Scientist: Here is a starting nanobody and its target, a DUF1488 domain-containing protein from Achromobacter.

Target: MGAWPQRHIDGFEVECQVIRLDTGMLAIEVAVCRRVAGEFERRWSLPRFVTFEDPGTARRHAELVLSGIVSVDEATGEPRYGIL

Starting design: QVQLVETGGGLVQPGGSLRLSCAASGFTVSSSYAGWARQVPGKGLEWVSYIFPEGFTFYQSSVKGRFTISRDNAKSTVYLQMNSLKPEDTAVYYCARAPSTSYFYSGGDGPDYWGQGTQVTVSS

Predicted complex (target, then binder):
Amino acid sequence: MGAWPQRHIDGFEVECQVIRLDTGMLAIEVAVCRRVAGEFERRWSLPRFVTFEDPGTARRHAELVLSGIVSVDEATGEPRYGIL
Amino acid sequence: QVQLVETGGGLVQPGGSLRLSCAASGFTVSSSYAGWARQVPGKGLEWVSYIFPEGFTFYQSSVKGRFTISRDNAKSTVYLQMNSLKPEDTAVYYCARAPSTSYFYSGGDGPDYWGQGTQVTVSS
């Protein structure tokens, strides 16, 4: 398969990854990475109650989460979500 | 200390509507994730809908277009408006909350908090 859903936002590469939990359920993490100067990577989890059994469903949800990010904080790498 | 109380469940015919409420205390609603999960007897919990601290909303595909999550920060309350109810929606519905405390690393630190649940039964 291809890479996880990703966007370039405010000088960061933002990727919503599907990960497998110890329970066997799937969850989503938002990985935020600055491309240029040094290594910078932050990961932001959705709440623990947001899980999936099916990889396809998880991937579609990851795409929705990614589409909802309107900016990334320059200092912290924190994604900001908007009501469009 | 955090306390979540669900109300609004009941028996309704297919095609009907219900509005669930989740009143929170000891917890700042505007700075937290809020959501609803449900449990059909004999099955695990599945999330139904949730709302980000910023107000962005998500829905499970089976309920999108029929259910609407909202919140009233002044009342510390989160709602789930359920329209066009189907027998498959029969479940115990739980309110869930998670802190919006951000951290700069991977992982979802902090506990999810849960209410005691409210029964929704959709039957003729």

How does the binder sit?

Colleague: The structures and effects are all computed, with no binding measurements behind them. Numbering runs sequentially along each chain, without an antibody scheme.

The binder's Trp47, Tyr50, Ala96 and Trp114 gather around Phe49 in a target loop, where binder Tyr33 and Asp112 also make contact. In CDR2, the binder's second variable loop, Phe52, Glu54 and Phe56 meet Tyr81 on a target strand, while Phe58 lies against a target helix. Each mutant is made from, and compared with, the best design so far, which is the reference.

Scientist: What happens on changing aspartate 112 to valine, in CDR3?

Colleague: This mutant is predicted to bind better and becomes the reference. Asp112 rests against target Arg48 and hydrogen-bonds to the backbone of Arg48 and Phe49. Valine gives that up to pack against Phe49, which suggests that nonpolar contact is worth more here than bonds from a charged group that must shed water.

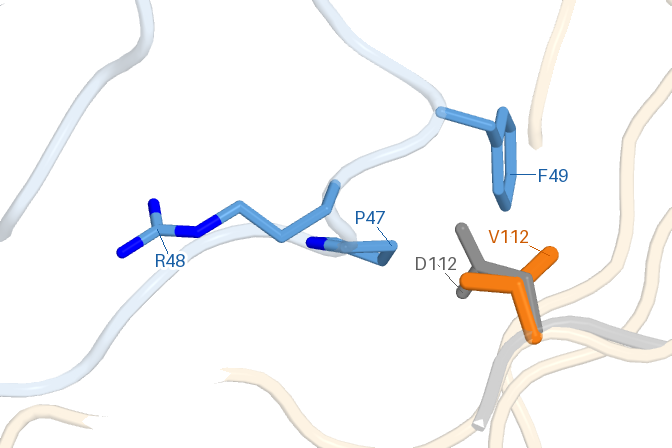
Aspartate 112 to valine, with the old side chain gray, the new one orange, and target Pro47, Arg48 and Phe49 blue. Only one of the repeated predictions is pictured each time, with dashes for its possible hydrogen bonds; the text follows the consensus of the predictions, so the two can differ.

Scientist: And glutamate 54 to tyrosine, in CDR2?

Colleague: It is predicted to bind worse, so glutamate stays. The tyrosine leans on target Arg80 instead of Tyr81. Binder Trp47 gains contact with target Phe49, but that apparently does not compensate.

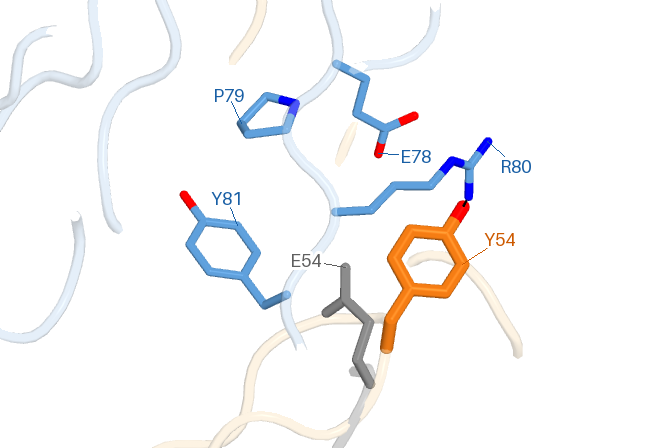
Glutamate 54 to tyrosine, with target Glu78, Pro79, Arg80 and Tyr81.

Scientist: What about phenylalanine 58 to leucine?

Colleague: The prediction is better binding, and this replacement is carried forward. Phenylalanine spans His61, Leu64 and Val65 on the target helix, whereas leucine keeps only His61. However, binder Glu54 now reaches target Arg80 and hydrogen-bonds to the backbone of Tyr81. The smaller nonpolar side chain may let CDR2 settle against the strand.

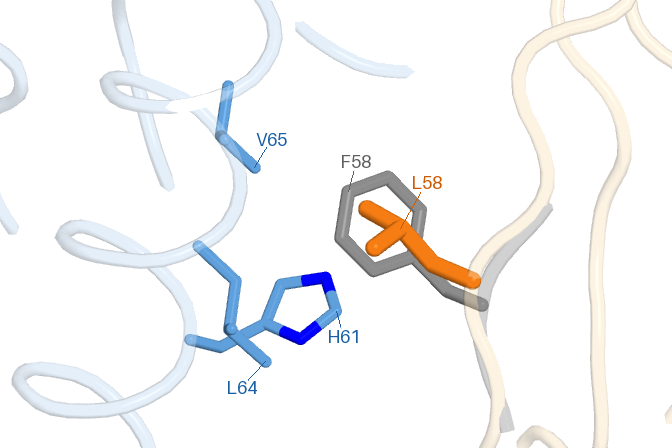
Phenylalanine 58 to leucine, with target His61, Leu64 and Val65.

Scientist: How does glutamate 54 to aspartate fare?

Colleague: That mutant is predicted to bind far worse. Aspartate keeps the charge and still touches and hydrogen-bonds to target Tyr81, but the bond to its backbone and the Arg80 contact are gone. The binder also shifts. Its Trp47 leaves target Val50 and His61, and its Tyr50 trades a hydrogen bond with His61 for bonds to the target loop's backbone. Glutamate's extra length seems to matter.

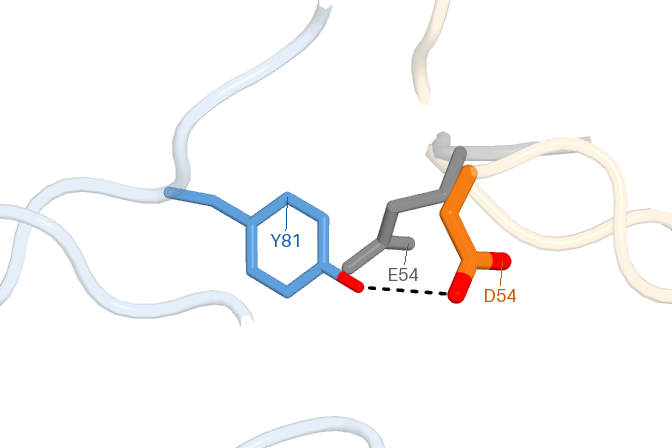
Glutamate 54 to aspartate beside target Tyr81, with the old binder laid onto the new pose.

Scientist: And tyrosine 103 to leucine, in CDR3?

Colleague: It is predicted to bind about as well, so the reference stands. Tyrosine only grazes target Arg43 and Trp44. Leucine packs against target Glu29, Arg43 and Ser45, with a hydrogen bond between its backbone and that of Arg43. The contacts do not explain why this brings no gain.

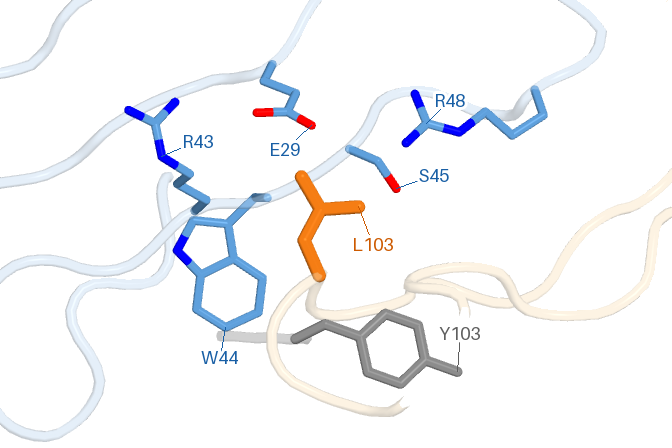
Tyrosine 103 to leucine, with target Glu29, Arg43, Trp44, Ser45 and Arg48.

Scientist: What does serine 100 to alanine do?

Colleague: Predicted binding is essentially unchanged, and serine stays. Neither residue keeps a lasting contact with the target, so this CDR3 hydroxyl appears to contribute little.

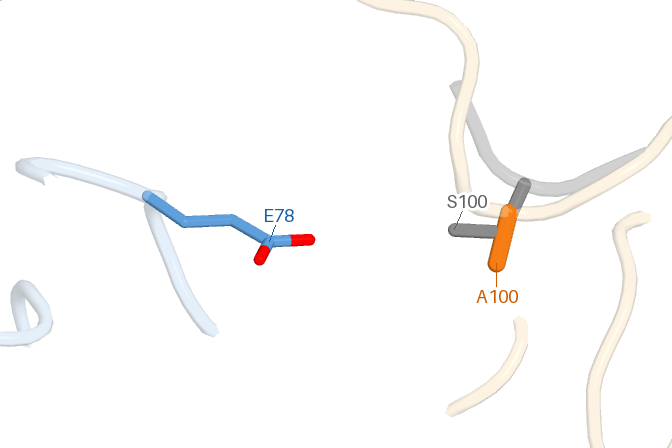
Serine 100 to alanine, with target Glu78.

Scientist: And the binder's phenylalanine 52 to histidine?

Colleague: This one is predicted to bind much worse. Phenylalanine lies against target Leu46 and Tyr81, linking loop and strand. The mutant cannot be placed reliably on the target, so its contacts are unknown, but a smaller, more polar ring plausibly suits that nonpolar patch poorly.

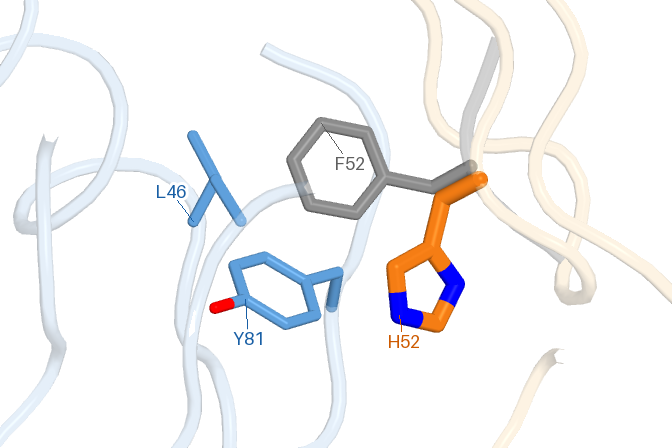
Phenylalanine 52 to histidine, with target Leu46 and Tyr81.

Scientist: What comes of glutamate 54 to leucine?

Colleague: Far worse binding is predicted. Leucine still rests on target Tyr81, but loses Arg80, and its side chain cannot hydrogen-bond to the Tyr81 backbone. Nonpolar contact alone seems a poor substitute.

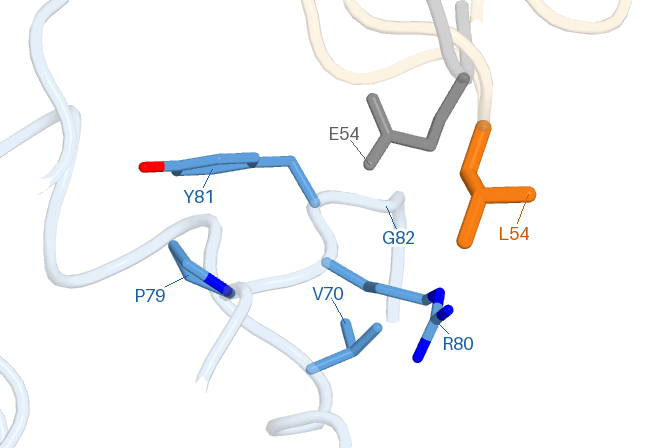
Glutamate 54 to leucine, with target Val70, Pro79, Arg80, Tyr81 and Gly82.

Scientist: How about the binder's phenylalanine 52 to leucine?

Colleague: The mutant is predicted to bind far worse. Leucine keeps target Tyr81 but misses Leu46. Elsewhere, binder Glu54 loses its bond to the Tyr81 backbone, and binder Val112 comes off target Phe49. Together with histidine, this suggests that the position needs a large nonpolar ring.

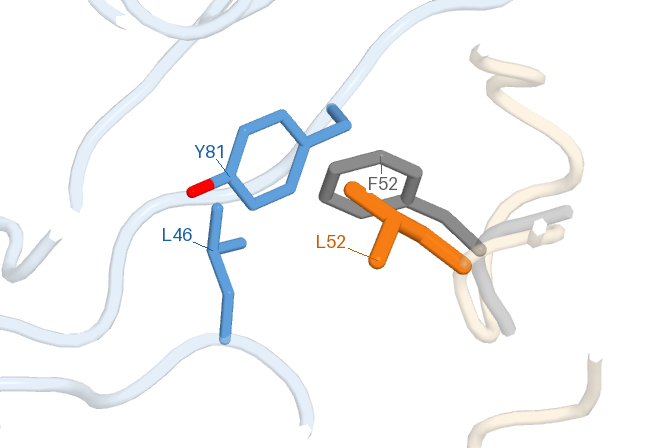
Phenylalanine 52 to leucine, with target Leu46 and Tyr81.

Scientist: And leucine 58 to aspartate?

Colleague: It is predicted to bind much worse. Where leucine sits against target His61, aspartate only brushes target Phe52 and Thr57. The binder moves, with its Tyr33 gaining contact along the target loop and its Trp47 losing target Val50, Phe52 and His61. A short, charged group probably fits badly at this packed part of the interface.

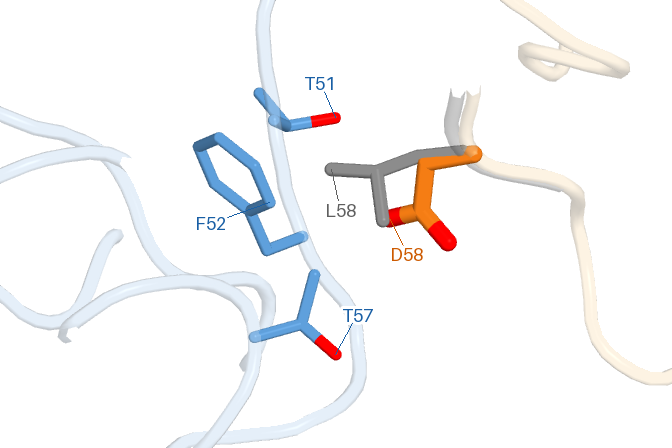
Leucine 58 to aspartate with target Thr51, Phe52 and Thr57, the old binder overlaid on the new pose.

Scientist: What about glutamate 54 to isoleucine?

Colleague: Binding is predicted to be far worse. The branched side chain hardly reaches target Tyr81 and keeps neither the backbone bond nor the Arg80 contact. Binder Phe56 also loses target Gly82, although binder Tyr33 picks up target Phe49. Glutamate's combination of reach and a polar tip looks hard to replace.

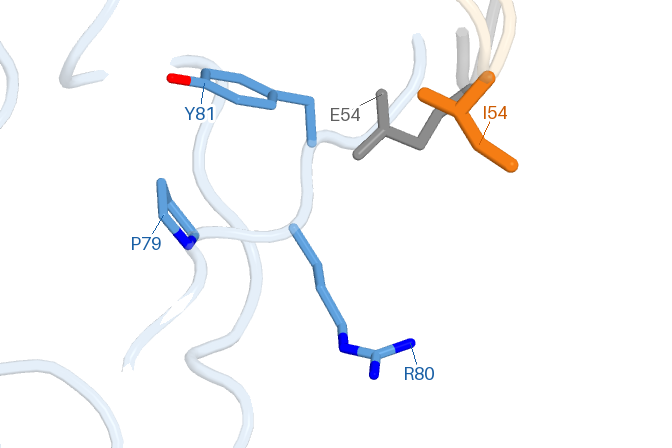
Glutamate 54 to isoleucine, with target Pro79, Arg80 and Tyr81.

Scientist: And tyrosine 103 to aspartate?

Colleague: This mutant is predicted to bind much like the reference and is not kept. Tyrosine's faint contact with target Arg43 and Trp44 becomes a faint one with Trp44 alone. Aromatic, aliphatic and acidic residues all fare alike, so the position seems peripheral.

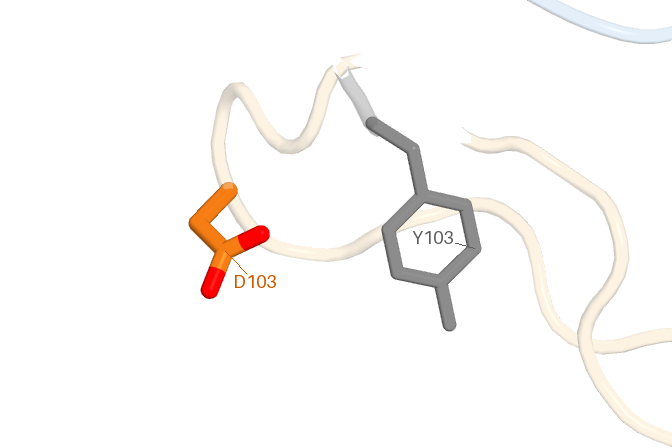
Tyrosine 103 to aspartate, with the old binder laid onto the new pose and no target residue near enough to draw.

Scientist: What follows from alanine 96 to lysine, at the base of CDR3?

Colleague: It is predicted to bind far worse. Both residues touch target Phe49, but with lysine present, binder Trp114 no longer does. The long, charged side chain may crowd the nonpolar pocket around that ring.

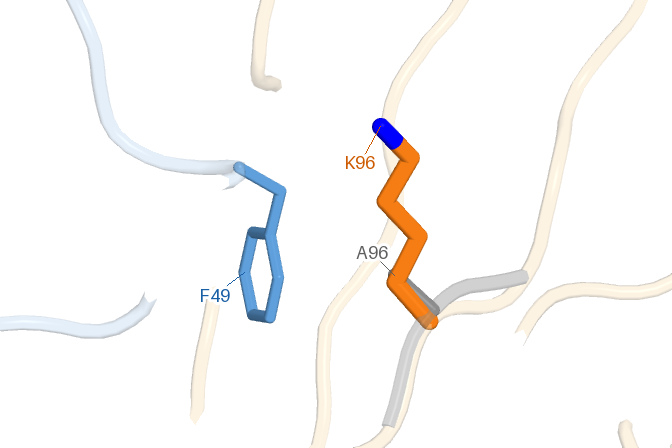
Alanine 96 to lysine, with target Phe49.

Scientist: How does leucine 58 to histidine compare?

Colleague: Much worse binding is expected. Histidine keeps target His61 and adds Leu64, while binder Glu54 loses target Arg80. As with phenylalanine, a ring here goes with more helix contact and less at the strand, and histidine's polarity may add a further cost.

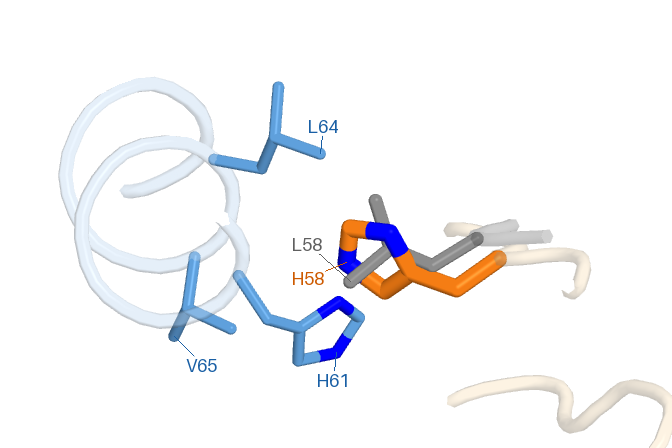
Leucine 58 to histidine, with target His61, Leu64 and Val65.

Scientist: And alanine 34 to methionine, in CDR1?

Colleague: The mutant is predicted to bind better, making it the new reference. Like alanine, methionine only skims target Phe49, but binder Tyr50 gains contact with target Pro47. The benefit may be indirect, with the larger side chain adjusting packing within the nanobody.

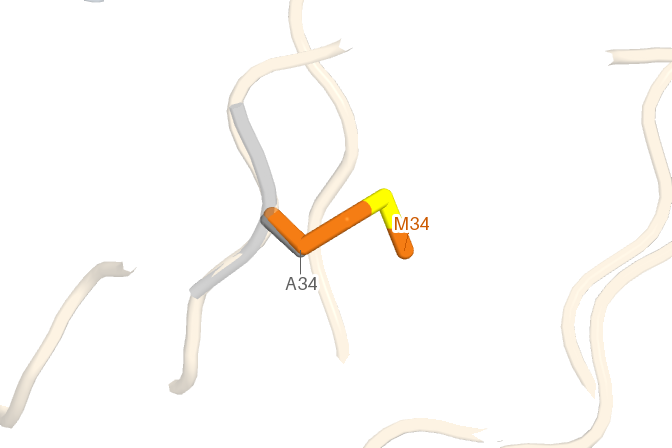
Alanine 34 to methionine, with no target residue near enough to draw.

Scientist: Next door, what about glycine 35 to tryptophan?

Colleague: That is predicted to bind far worse. Glycine scarcely meets target Phe49, while tryptophan presses on Pro47, Phe49 and Val50, and binder Ala37, Leu45 and Pro111 also reach Phe49. Yet binder Tyr50 loses target Pro47 and Phe49, and binder Glu54 loses its bond to the target's Tyr81 backbone. The added bulk seems to displace more useful contacts than it creates.

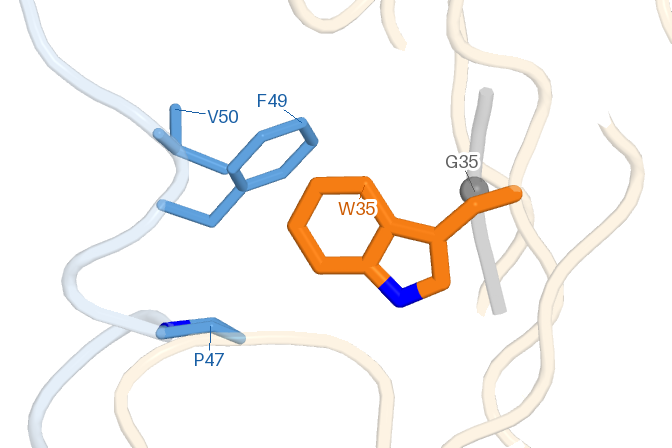
Glycine 35 to tryptophan, with target Pro47, Phe49 and Val50.

Scientist: And phenylalanine 56 to aspartate, in CDR2?

Colleague: It is predicted to bind much worse. In the reference, the ring covers target Gly68, Tyr81, Gly82 and Leu84. No dependable arrangement emerges for the mutant. Glycines leave a shallow surface that a flat ring can cover, and a small, charged group presumably cannot.

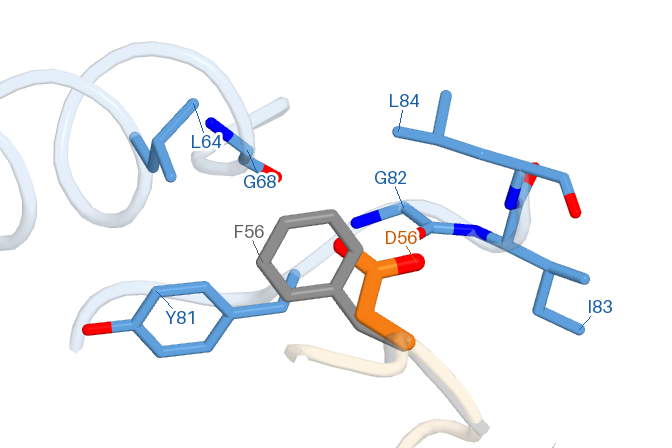
Phenylalanine 56 to aspartate, the mutant laid onto the earlier pose, with target Leu64, Gly68, Tyr81, Gly82, Ile83 and Leu84.

Scientist: What does serine 106 to asparagine do, in CDR3?

Colleague: The mutant is predicted to bind about equally well, so serine remains. Serine makes only glancing contact with target Arg43, and asparagine has no persistent partner, so there is probably little to lose.

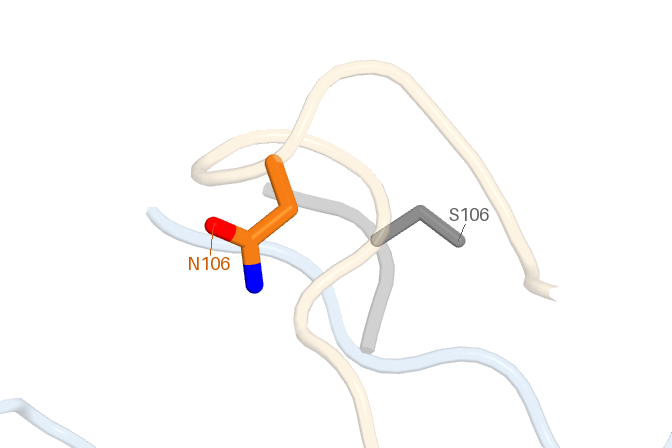
Serine 106 to asparagine, with the old binder laid onto the new pose and no target residue close enough to show.

Scientist: Which design comes out best overall?

Colleague: The one combining aspartate 112 to valine, phenylalanine 58 to leucine and alanine 34 to methionine. It is predicted to bind far better than the start, and its interface is modelled with confidence.

Final design: QVQLVETGGGLVQPGGSLRLSCAASGFTVSSSYMGWARQVPGKGLEWVSYIFPEGFTLYQSSVKGRFTISRDNAKSTVYLQMNSLKPEDTAVYYCARAPSTSYFYSGGDGPVYWGQGTQVTVSS

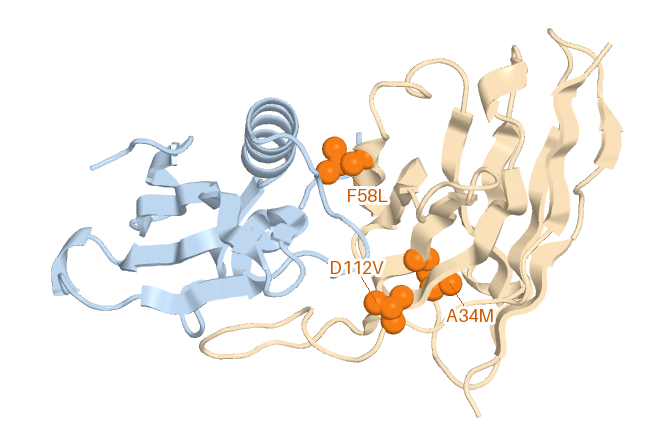
The whole final complex, with the target pale blue, the binder pale orange and the side chains that differ from the start as orange spheres.

Scientist: So what does this target want from a binder?

Colleague: The predictions favor a nonpolar pocket around target Phe49, built from binder Trp47, Tyr50, Ala96, Ala98, Val112 and Trp114. Binder positions 35 and 96 do better small, and methionine is preferred to alanine at 34, perhaps as internal support.

Around target Tyr81, they favor phenylalanines at binder positions 52 and 56, plus glutamate at 54, long and polar enough to bond to the strand's backbone. Against the helix at target His61, the moderately sized, nonpolar leucine is the best residue tried at binder position 58. The replacements at binder positions 100, 103 and 106 make little difference.

The predictions argue against bulk that crowds the pocket, aspartate at 56 or 58, histidine at 52 or 58, and leucine in place of the ring at 52. They also disfavor extra contacts gained at the expense of the bond between binder Glu54 and the backbone of target Tyr81.